The target is NHP2-like protein 1.

Target sequence: MTEPEVNPKAYPLADATLTKTILDLVQQASNYKQLRKGANEATKTLNRGISEFIVMAADAEPLEIILHLPLLCEDKNVPYVFVRSKQALGRACGVSRPVIATSVTIKEGSQLKPQIQSVQMAIERLLV

Starting nanobody, numbered sequentially along the chain: QVQLQESGGGLVQAGGSLRLSCAASGNTSSINIMGWYRQAPGKEREFVASIGRLGYTNYADSVKGRFTISRDNAKNTVYLQMNSLKPEDTAVYYCAVSLRRRPFREENVDYWGQGTQVTVSS

In silico complex, binder last:
């Protein structure tokens, strides 16, 4: 086995290539003010119907503090995915602390729409 | 809570084409993946094709290039266009729907259709 073990509840898990794509997009979303950070903020965007997709960290401790997000995403038909590292997610968000959940938000006319759609499609590929 | 109604099966000569449809009704807002399985006499049910809400598709190797799955989200309907049919495609074809975010596998299917017979004669 060449990859570290992760909690099986952190599903779906992005591989290394997809993780890089996701984290680059998260950083751009932060720069374009299309990013909310934190589990509570992510929950709010889902309830308000303004989330394009949700990124979570599989190494959140304990993972259970964010496991309501997959369920809410299913209810709201919003794609979601786990990356391995909360440290990497924090850096992509532009902060010096770990981040365990983010929401990339809807913005009309966004320059990021093609990349957002590509990530949404890549997440769907993990399920079919 | 979800009902699936299949149509389009029948008898066709080898090399021919058929188009299967499966319309979902009831509590359809939570449908995630739609797809098709098939079961030939004396064999286990096998995956044929699946399609996600955004249109990403997956096919069994045995049907790639010959079958095309598509989906109309407004009608909650999935289609299977079957071209270049072979006698080994003879089976009962089952519509399958998943409401869950697990991989689209037989054990994760939440609702099954009744099946429609496809018979390919030589």
């Amino acid at each position: 086995m060449t990859e570290p073990e992760v909690n099986p509840k952190a599903y779906p898990l992005a591989d290394a290539t997809l993780t890089k794509t996701i984290l680059d997009l998260v950083q751009q979303a932060s720069n374009y003010k299309q990013l909310r950070k934190g589990a509570n903020e992510a929950t709010k965007t889902l309830n308000r119907g303004i989330s394009e997709f949700i990124v979570m960290a599989a190494d959140a401790e304990p993972l259970e503090i964010i496991l309501h997000l997959p369920l809410l995403c299913e209810d709201k038909n919003v794609p979601y995915v786990f990356v391995r590292s909360k440290q990497a997610l924090g850096r992509a968000c532009g902060v010096s602390r770990p981040v365990i959940a983010t929401s990339v938000t809807i913005k009309e006319g966004s320059q990021l729409k093609p990349q957002i759609q590509s990530v949404q499609m890549a997440i769907e590929r993990l399920l079919v | 809570q979800v009902q699936l109604q299949e149509s389009g099966g029948g008898l066709v000569q080898a090399g021919g084409s058929l188009r299967l449809s499966c319309a979902a009704s009831g509590n359809t807002s939570s449908i995630n993946i739609m797809g098709w399985y098939r079961q030939a006499p004396g064999k286990e049910r096998e995956f044929v094709a699946s399609i996600g809400r955004l249109g990403y598709t997956n096919y069994a190797d045995s049907v790639k290039g010959r079958f095309t799955i598509s989906r109309d989200n407004a009608k909650n309907t999935v289609y299977l266009q079957m071209n270049s049919l072979k006698p080994e495609d003879t089976a009962v074809y089952y519509c399958a729907v998943s409401l869950r975010r697990r991989p689209f596998r037989e054990e994760n299917v939440d609702y099954w259709g009744q099946g429609t017979q496809v018979t390919v004669s030589s």

The structures and effects on binding that follow are presumably reasonable guesses from a computer model, not measurements.

With Gly55 to Asn, Tyr56 to Arg and Arg102 to Lys in the nanobody, predicted binding comes out far weaker than for the starting design, which remains the reference. The mutant has no reliable placement on the target. In the reference, the CDR2 residues Gly55 and Tyr56 hydrogen-bond through their backbones to target Glu124, and the tyrosine lies against target Met121, Arg125 and Val128. An arginine there may be repelled by Arg125.

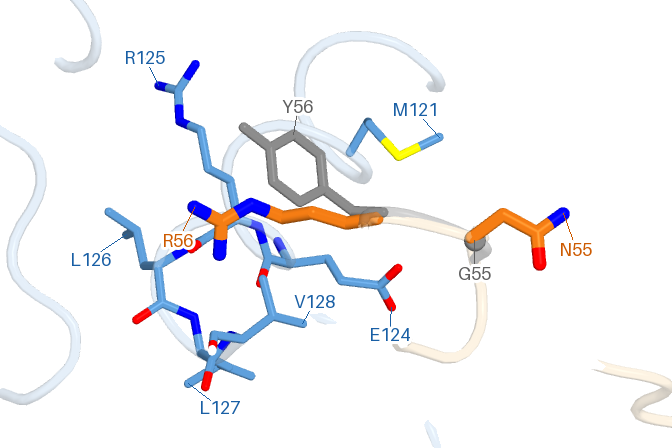
Tyr56 to Arg and Gly55 to Asn overlaid on the reference pose, with old side chains gray, new ones orange and target residues Met121 and Glu124 to Val128 blue. These views use one predicted model apiece and draw its polar contacts as dashes; a bond that most other predictions lack is treated as absent in the text.

For the mutant with Gly55 to Tyr and Tyr56 to Asp, the modelled interface binds far worse, again without a dependable pose. Aspartate would bring negative charge near target Glu124, and replacing glycine could crowd the backbone bonds to it.

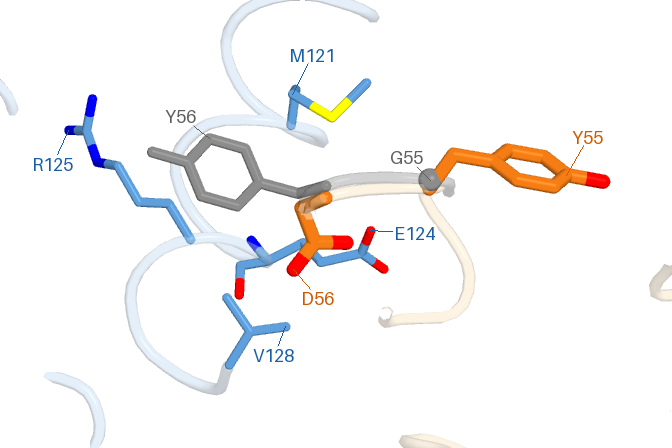
Tyr56 to Asp and Gly55 to Tyr overlaid on the reference pose, beside target Met121, Glu124 and Arg125.

The predicted grip of the Ser50 to Thr, Arg53 to Lys mutant loosens greatly, and its position is uncertain. Ser50 only grazes the target, whereas Arg53 rests on and hydrogen-bonds to target Asn77. Lysine keeps the charge but lacks arginine's flat, multi-donor tip, which may matter here.

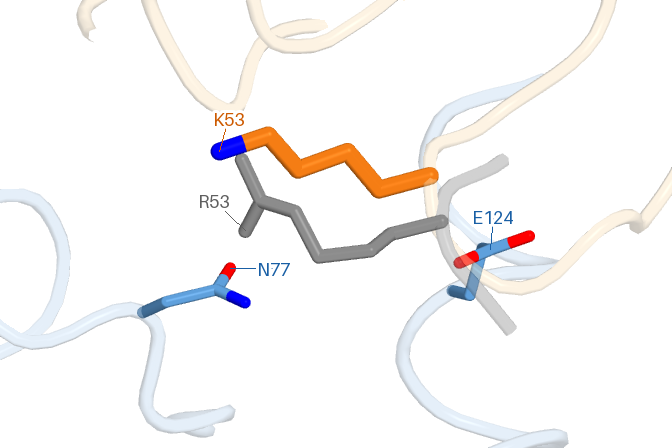
Arg53 to Lys with target Asn77 and Glu124.

With Gly52 to Pro and Leu54 to Ile, computed binding comes out much weaker, and no convincing pose emerges. Leu54 had nestled against target Gln120, Met121 and Glu124. Rigid proline and isoleucine, which branches close to the backbone, could each distort CDR2.

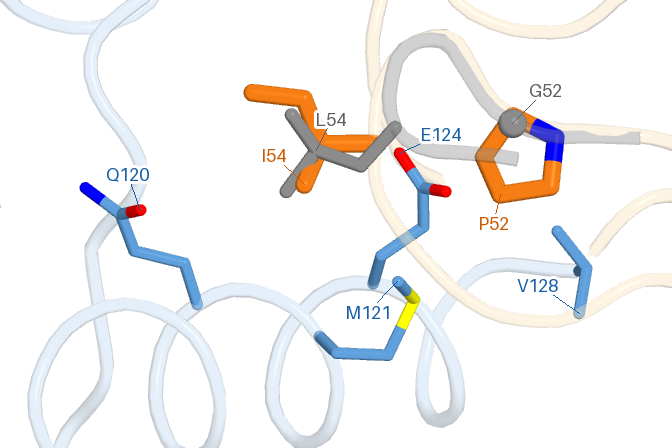
Leu54 to Ile and Gly52 to Pro overlaid on the reference pose, near target Gln120, Met121 and Glu124.

For Tyr56 to Phe with Arg101 to Phe, the interface is predicted to bind far worse, with no trustworthy placement. The first edit removes only a hydroxyl. The second, in CDR3, removes a long polar side chain lying along target Pro70, Glu74 and Tyr80. Their effects cannot be separated.

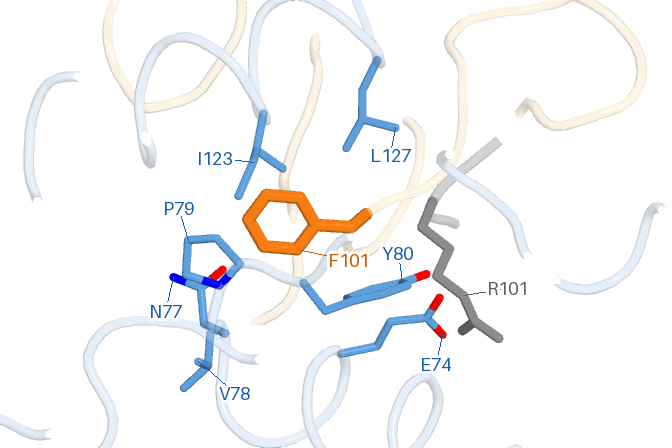
Arg101 to Phe with target Glu74, Tyr80 and Leu127.

The modelled grip of the mutant with Ile33 to Val, Leu54 to Phe and Arg101 to Gln tightens, making it the new reference. Phe54 keeps leucine's contacts and also reaches target Pro79. Gln101 gives up arginine's contacts with target Pro70 and Glu74, but hydrogen-bonds to the Tyr80 backbone and touches Leu127. Binder residues 31, 32 and 53 gain bonds to target Asn77. These gains apparently outweigh the contacts lost by Val33 and Phe104 around target Val128.

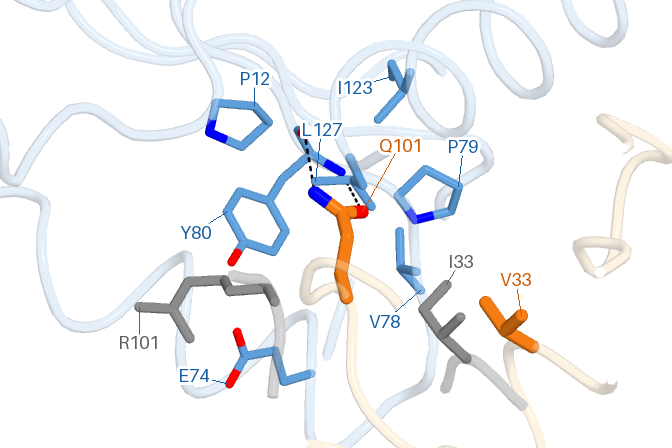
Arg101 to Gln and Ile33 to Val with target Glu74, Pro79, Tyr80 and Leu127.

With Phe54 to Val, Gly55 to Thr and Pro103 to Thr, predicted binding comes out far weaker than for the reference, and the pose is unresolved. Valine is probably too short to reach target Pro79. The mutant also replaces the flexible glycine and the proline that rested on target Tyr11.

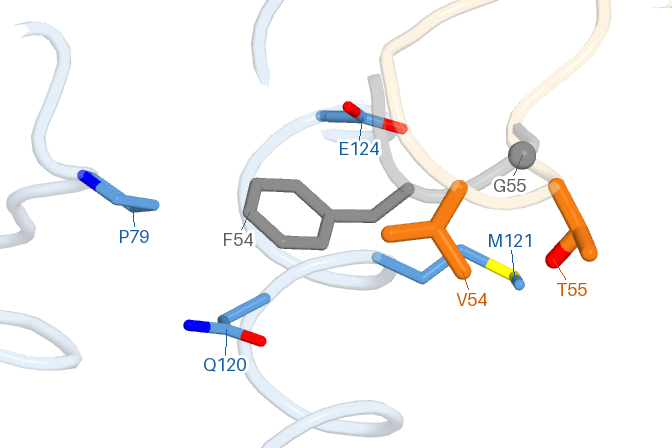
Phe54 to Val and Gly55 to Thr overlaid on the reference pose, by target Pro79, Gln120 and Glu124.

For Tyr56 to Ile with Glu107 to Ala, the computed interface binds better, and both edits are carried forward. Ile56 still covers target Met121, Glu124 and Arg125, though not Val128 in this model, so an aromatic ring seems unnecessary. Position 107 makes no lasting contact before or after. Elsewhere, binder Asn32 loses its bond to target Asn77, while Gln101 adds bonds to target Glu74 and the Val78 backbone, and Arg102 settles on target Tyr11. The benefit may be partly indirect.

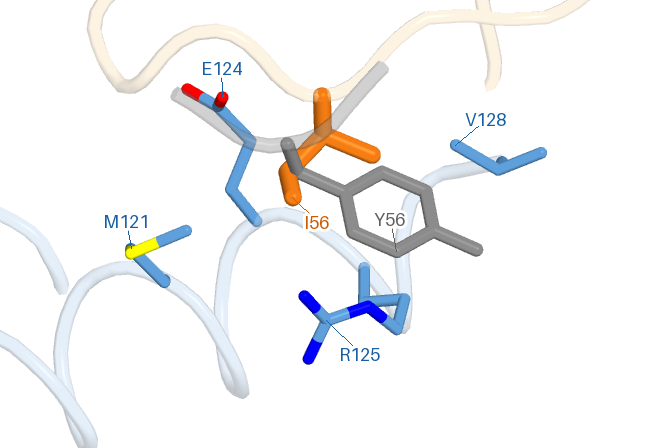
Tyr56 to Ile with target Met121, Glu124, Arg125 and Val128.

The predicted grip of the mutant with Asn32 to Thr, Gly52 to Leu and Ile56 to Asn loosens sharply. Thr32 remains marginal, Leu52 now presses on target Glu124 and Leu127, and Asn56 hydrogen-bonds to Glu124 and the Met121 backbone. New bonds may not repay the lost nonpolar cover on Met121, since polar groups must shed water to form them.

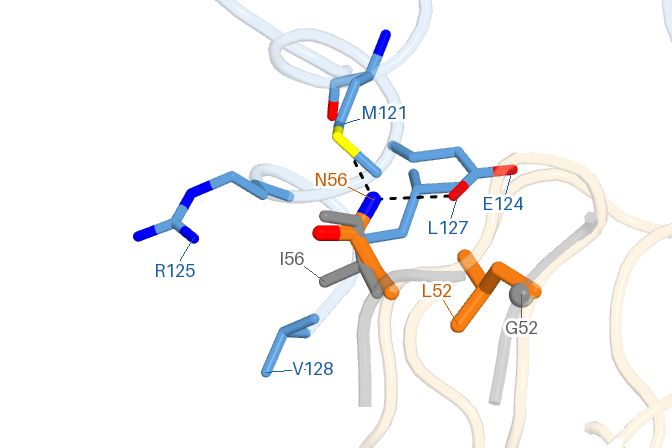
Ile56 to Asn and Gly52 to Leu with target Met121, Glu124, Arg125 and Leu127.

With Arg53 to Ile, Phe54 to Thr and Pro103 to Leu, modelled binding comes out far weaker. The nanobody docks differently: positions 53 and 54 move toward target Leu71 and Asp75, while Leu103 occupies their former site around Asn77, Pro79 and Glu124. Removing two CDR2 anchors at once plausibly lets the pose shift.

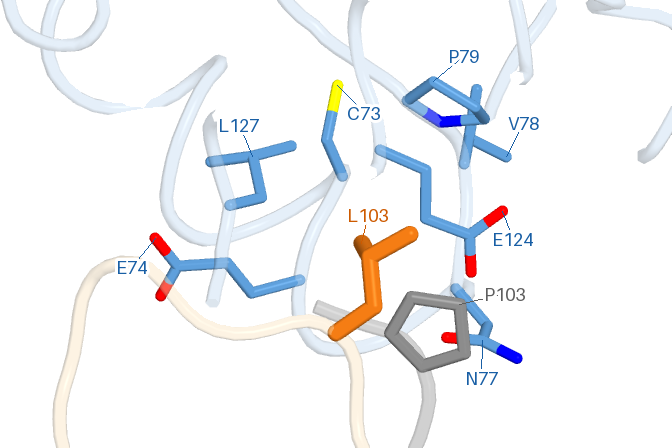
Pro103 to Leu near target Asn77, Pro79, Glu124 and Leu127, with the old binder overlaid on the new pose.

For Asn32 to Glu with Asn58 to Ser, the interface is predicted to bind much worse. Glu32 gains a hydrogen bond to target Asn77, but its CDR1 neighbours Ser29 and Ile31 lose their backbone bonds to that residue. The shorter Ser58 hardly reaches target Val128, and binder Arg102 leaves target Tyr11. One new bond seems poor compensation.

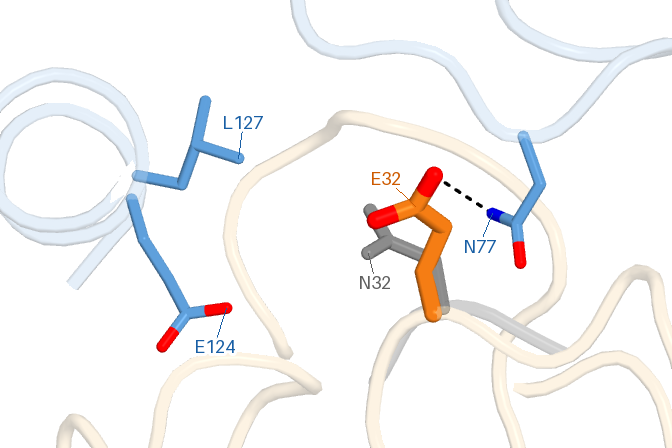
Asn32 to Glu with target Asn77, Glu124 and Leu127.

The computed grip of the mutant with Phe54 to Ser, Ile56 to Phe and Gln101 to Tyr loosens greatly. Ser54 hydrogen-bonds to target Glu124 but gives up the ring's packing, and Phe56 loses its backbone bond to Glu124. Tyr101 spreads over target Asn77 to Tyr80 without glutamine's hydrogen bonds. Binder Ser29, Ile31 and Arg53 also lose bonds to target Asn77, suggesting a widely disturbed fit.

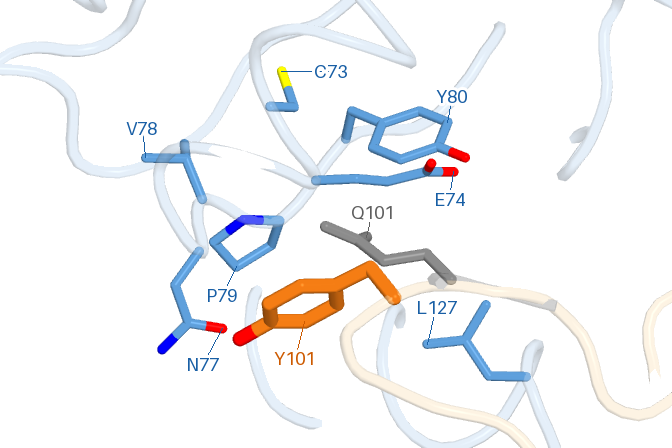
Gln101 to Tyr with target Glu74, Asn77 to Tyr80 and Leu127.

With Phe54 to Trp, Gly55 to His and Arg100 to Asn, predicted binding comes out far weaker, leaving no credible pose. Tryptophan may be too large, and Asn100 shortens a side chain that lay on target Glu74. Like every replacement of Gly55 so far, this one comes with an unplaced nanobody, hinting that the loop needs glycine.

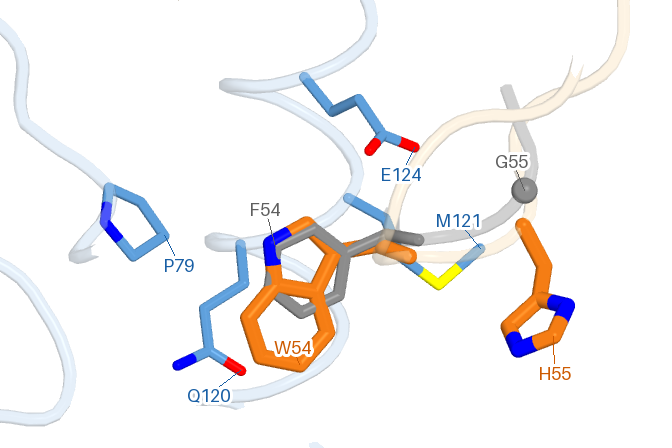
Phe54 to Trp and Gly55 to His with target Pro79, Gln120, Met121 and Glu124.

For Ile31 to Ala with Phe104 to Leu, the modelled interface binds worse. Ala31 loses the backbone bond to target Asn77, so the side chain may help position CDR1. Leu104 drops an already faint contact with target Leu127. Binder Arg102 and Pro103 gain contacts, but Asn58 slips off target Val128 and Gln101 loses its bond to target Val78.

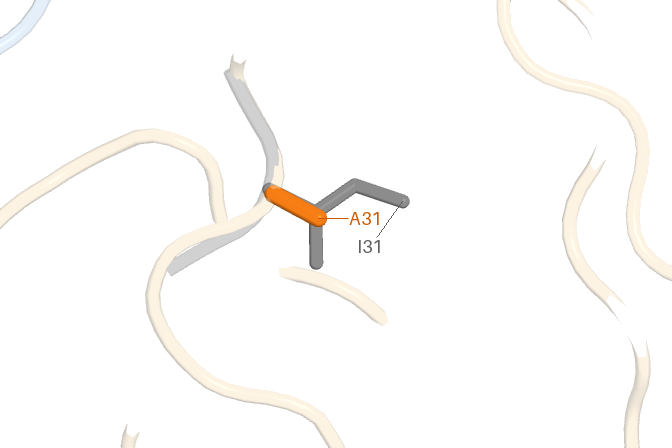
Ile31 to Ala, with no target residue close enough to be drawn.

The predicted grip of the mutant with Phe54 to Tyr, Leu99 to Arg and Gln101 to Phe loosens. Tyr54 keeps all of phenylalanine's contacts, and Arg99 makes no stable contact. Phe101 lies against target Pro79, Tyr80, Ile123 and Leu127, but the bonds to Glu74, Val78 and Tyr80 vanish. This suggests that position 101 gains more from hydrogen bonding than from a ring.

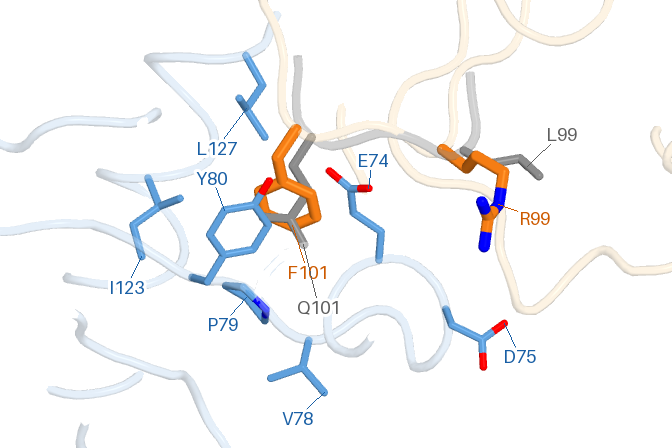
Gln101 to Phe and Leu99 to Arg with target Glu74, Val78, Tyr80 and Leu127.

With Ser29 to Arg, Ile31 to Val and Arg105 to Ile, computed binding comes out stronger, and this mutant becomes the reference. Arg29 forms a salt bridge with target Asp75 and hydrogen-bonds to its backbone, which plausibly outweighs the nearby positive charge of target Lys76. Both Arg29 and Val31 keep their backbone bonds to target Asn77, and Asn58 gains a bond to the target's Val128 backbone. Position 105 makes no persistent contact either way.

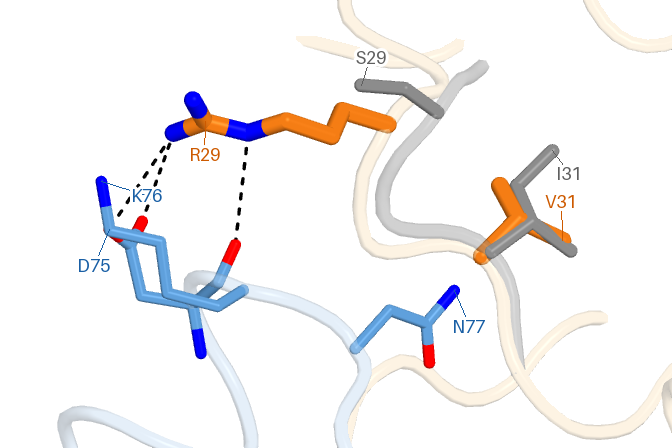
Ser29 to Arg and Ile31 to Val with target Asp75, Lys76 and Asn77.

For Arg29 to Tyr, Ile56 to Thr and Pro103 to Ala, the interface is predicted to bind far worse. Tyr29 cannot form the salt bridge, and binder Ser30 also lets go of target Asp75. Thr56 adds a bond to target Glu124 but uncovers Met121 and Val128, while Ala103 leaves target Tyr11. Each edit removes a contact, so all three may contribute.

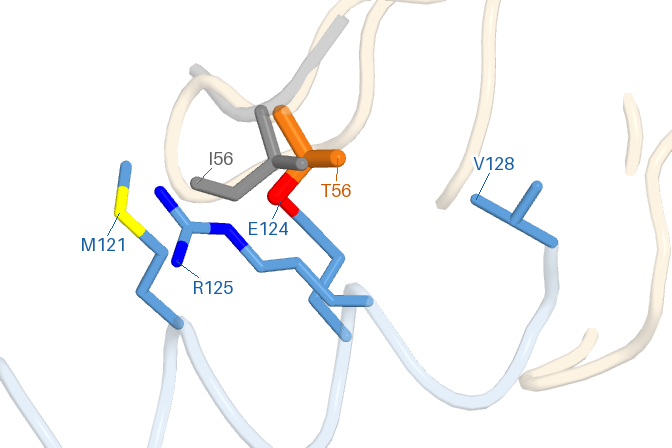
Ile56 to Thr with target Met121, Glu124, Arg125 and Val128.

The best design therefore combines Ser29 to Arg, Ile31 to Val, Ile33 to Val, Leu54 to Phe, Tyr56 to Ile, Arg101 to Gln, Arg105 to Ile and Glu107 to Ala. It has a confidently modelled interface and is predicted to bind far better than the start.

Final sequence: QVQLQESGGGLVQAGGSLRLSCAASGNTRSVNVMGWYRQAPGKEREFVASIGRFGITNYADSVKGRFTISRDNAKNTVYLQMNSLKPEDTAVYYCAVSLRQRPFIEANVDYWGQGTQVTVSS

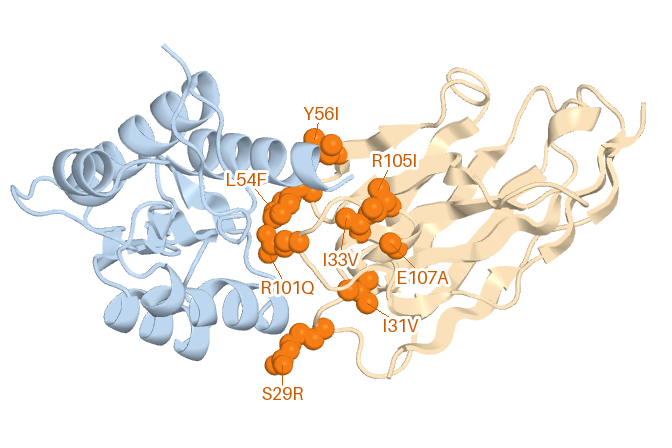
The final complex, with the target pale blue, the nanobody pale orange and side chains that differ from the start as orange spheres.

Because edits always came in groups, preferences at single positions remain inferences. The predictions favor a CDR2 whose backbone, from Arg53 through Ile56, hydrogen-bonds to target Glu124. That stretch seems to want arginine at 53 for target Asn77, phenylalanine at 54 for Pro79 and Gln120, glycine at 55, and a compact nonpolar side chain at 56 for Met121 and Arg125. Nearby, binder Asn58 holds target Val128.

In CDR1, the predictions favor a positive charge at 29 facing target Asp75, and a branched nonpolar residue at 31 with its backbone bonded to target Asn77. In CDR3, they favor glutamine at 101 to bond with the target's Val78 and Tyr80 backbone, Pro103 against target Tyr11, and Phe104 beside target Leu127 and Val128. They argue against replacing Gly52, Arg53 or Gly55, against small side chains at 54, charged or small polar ones at 56, and aromatic rings at 101. A new hydrogen bond is generally a poor trade here when it costs existing packing or backbone bonds.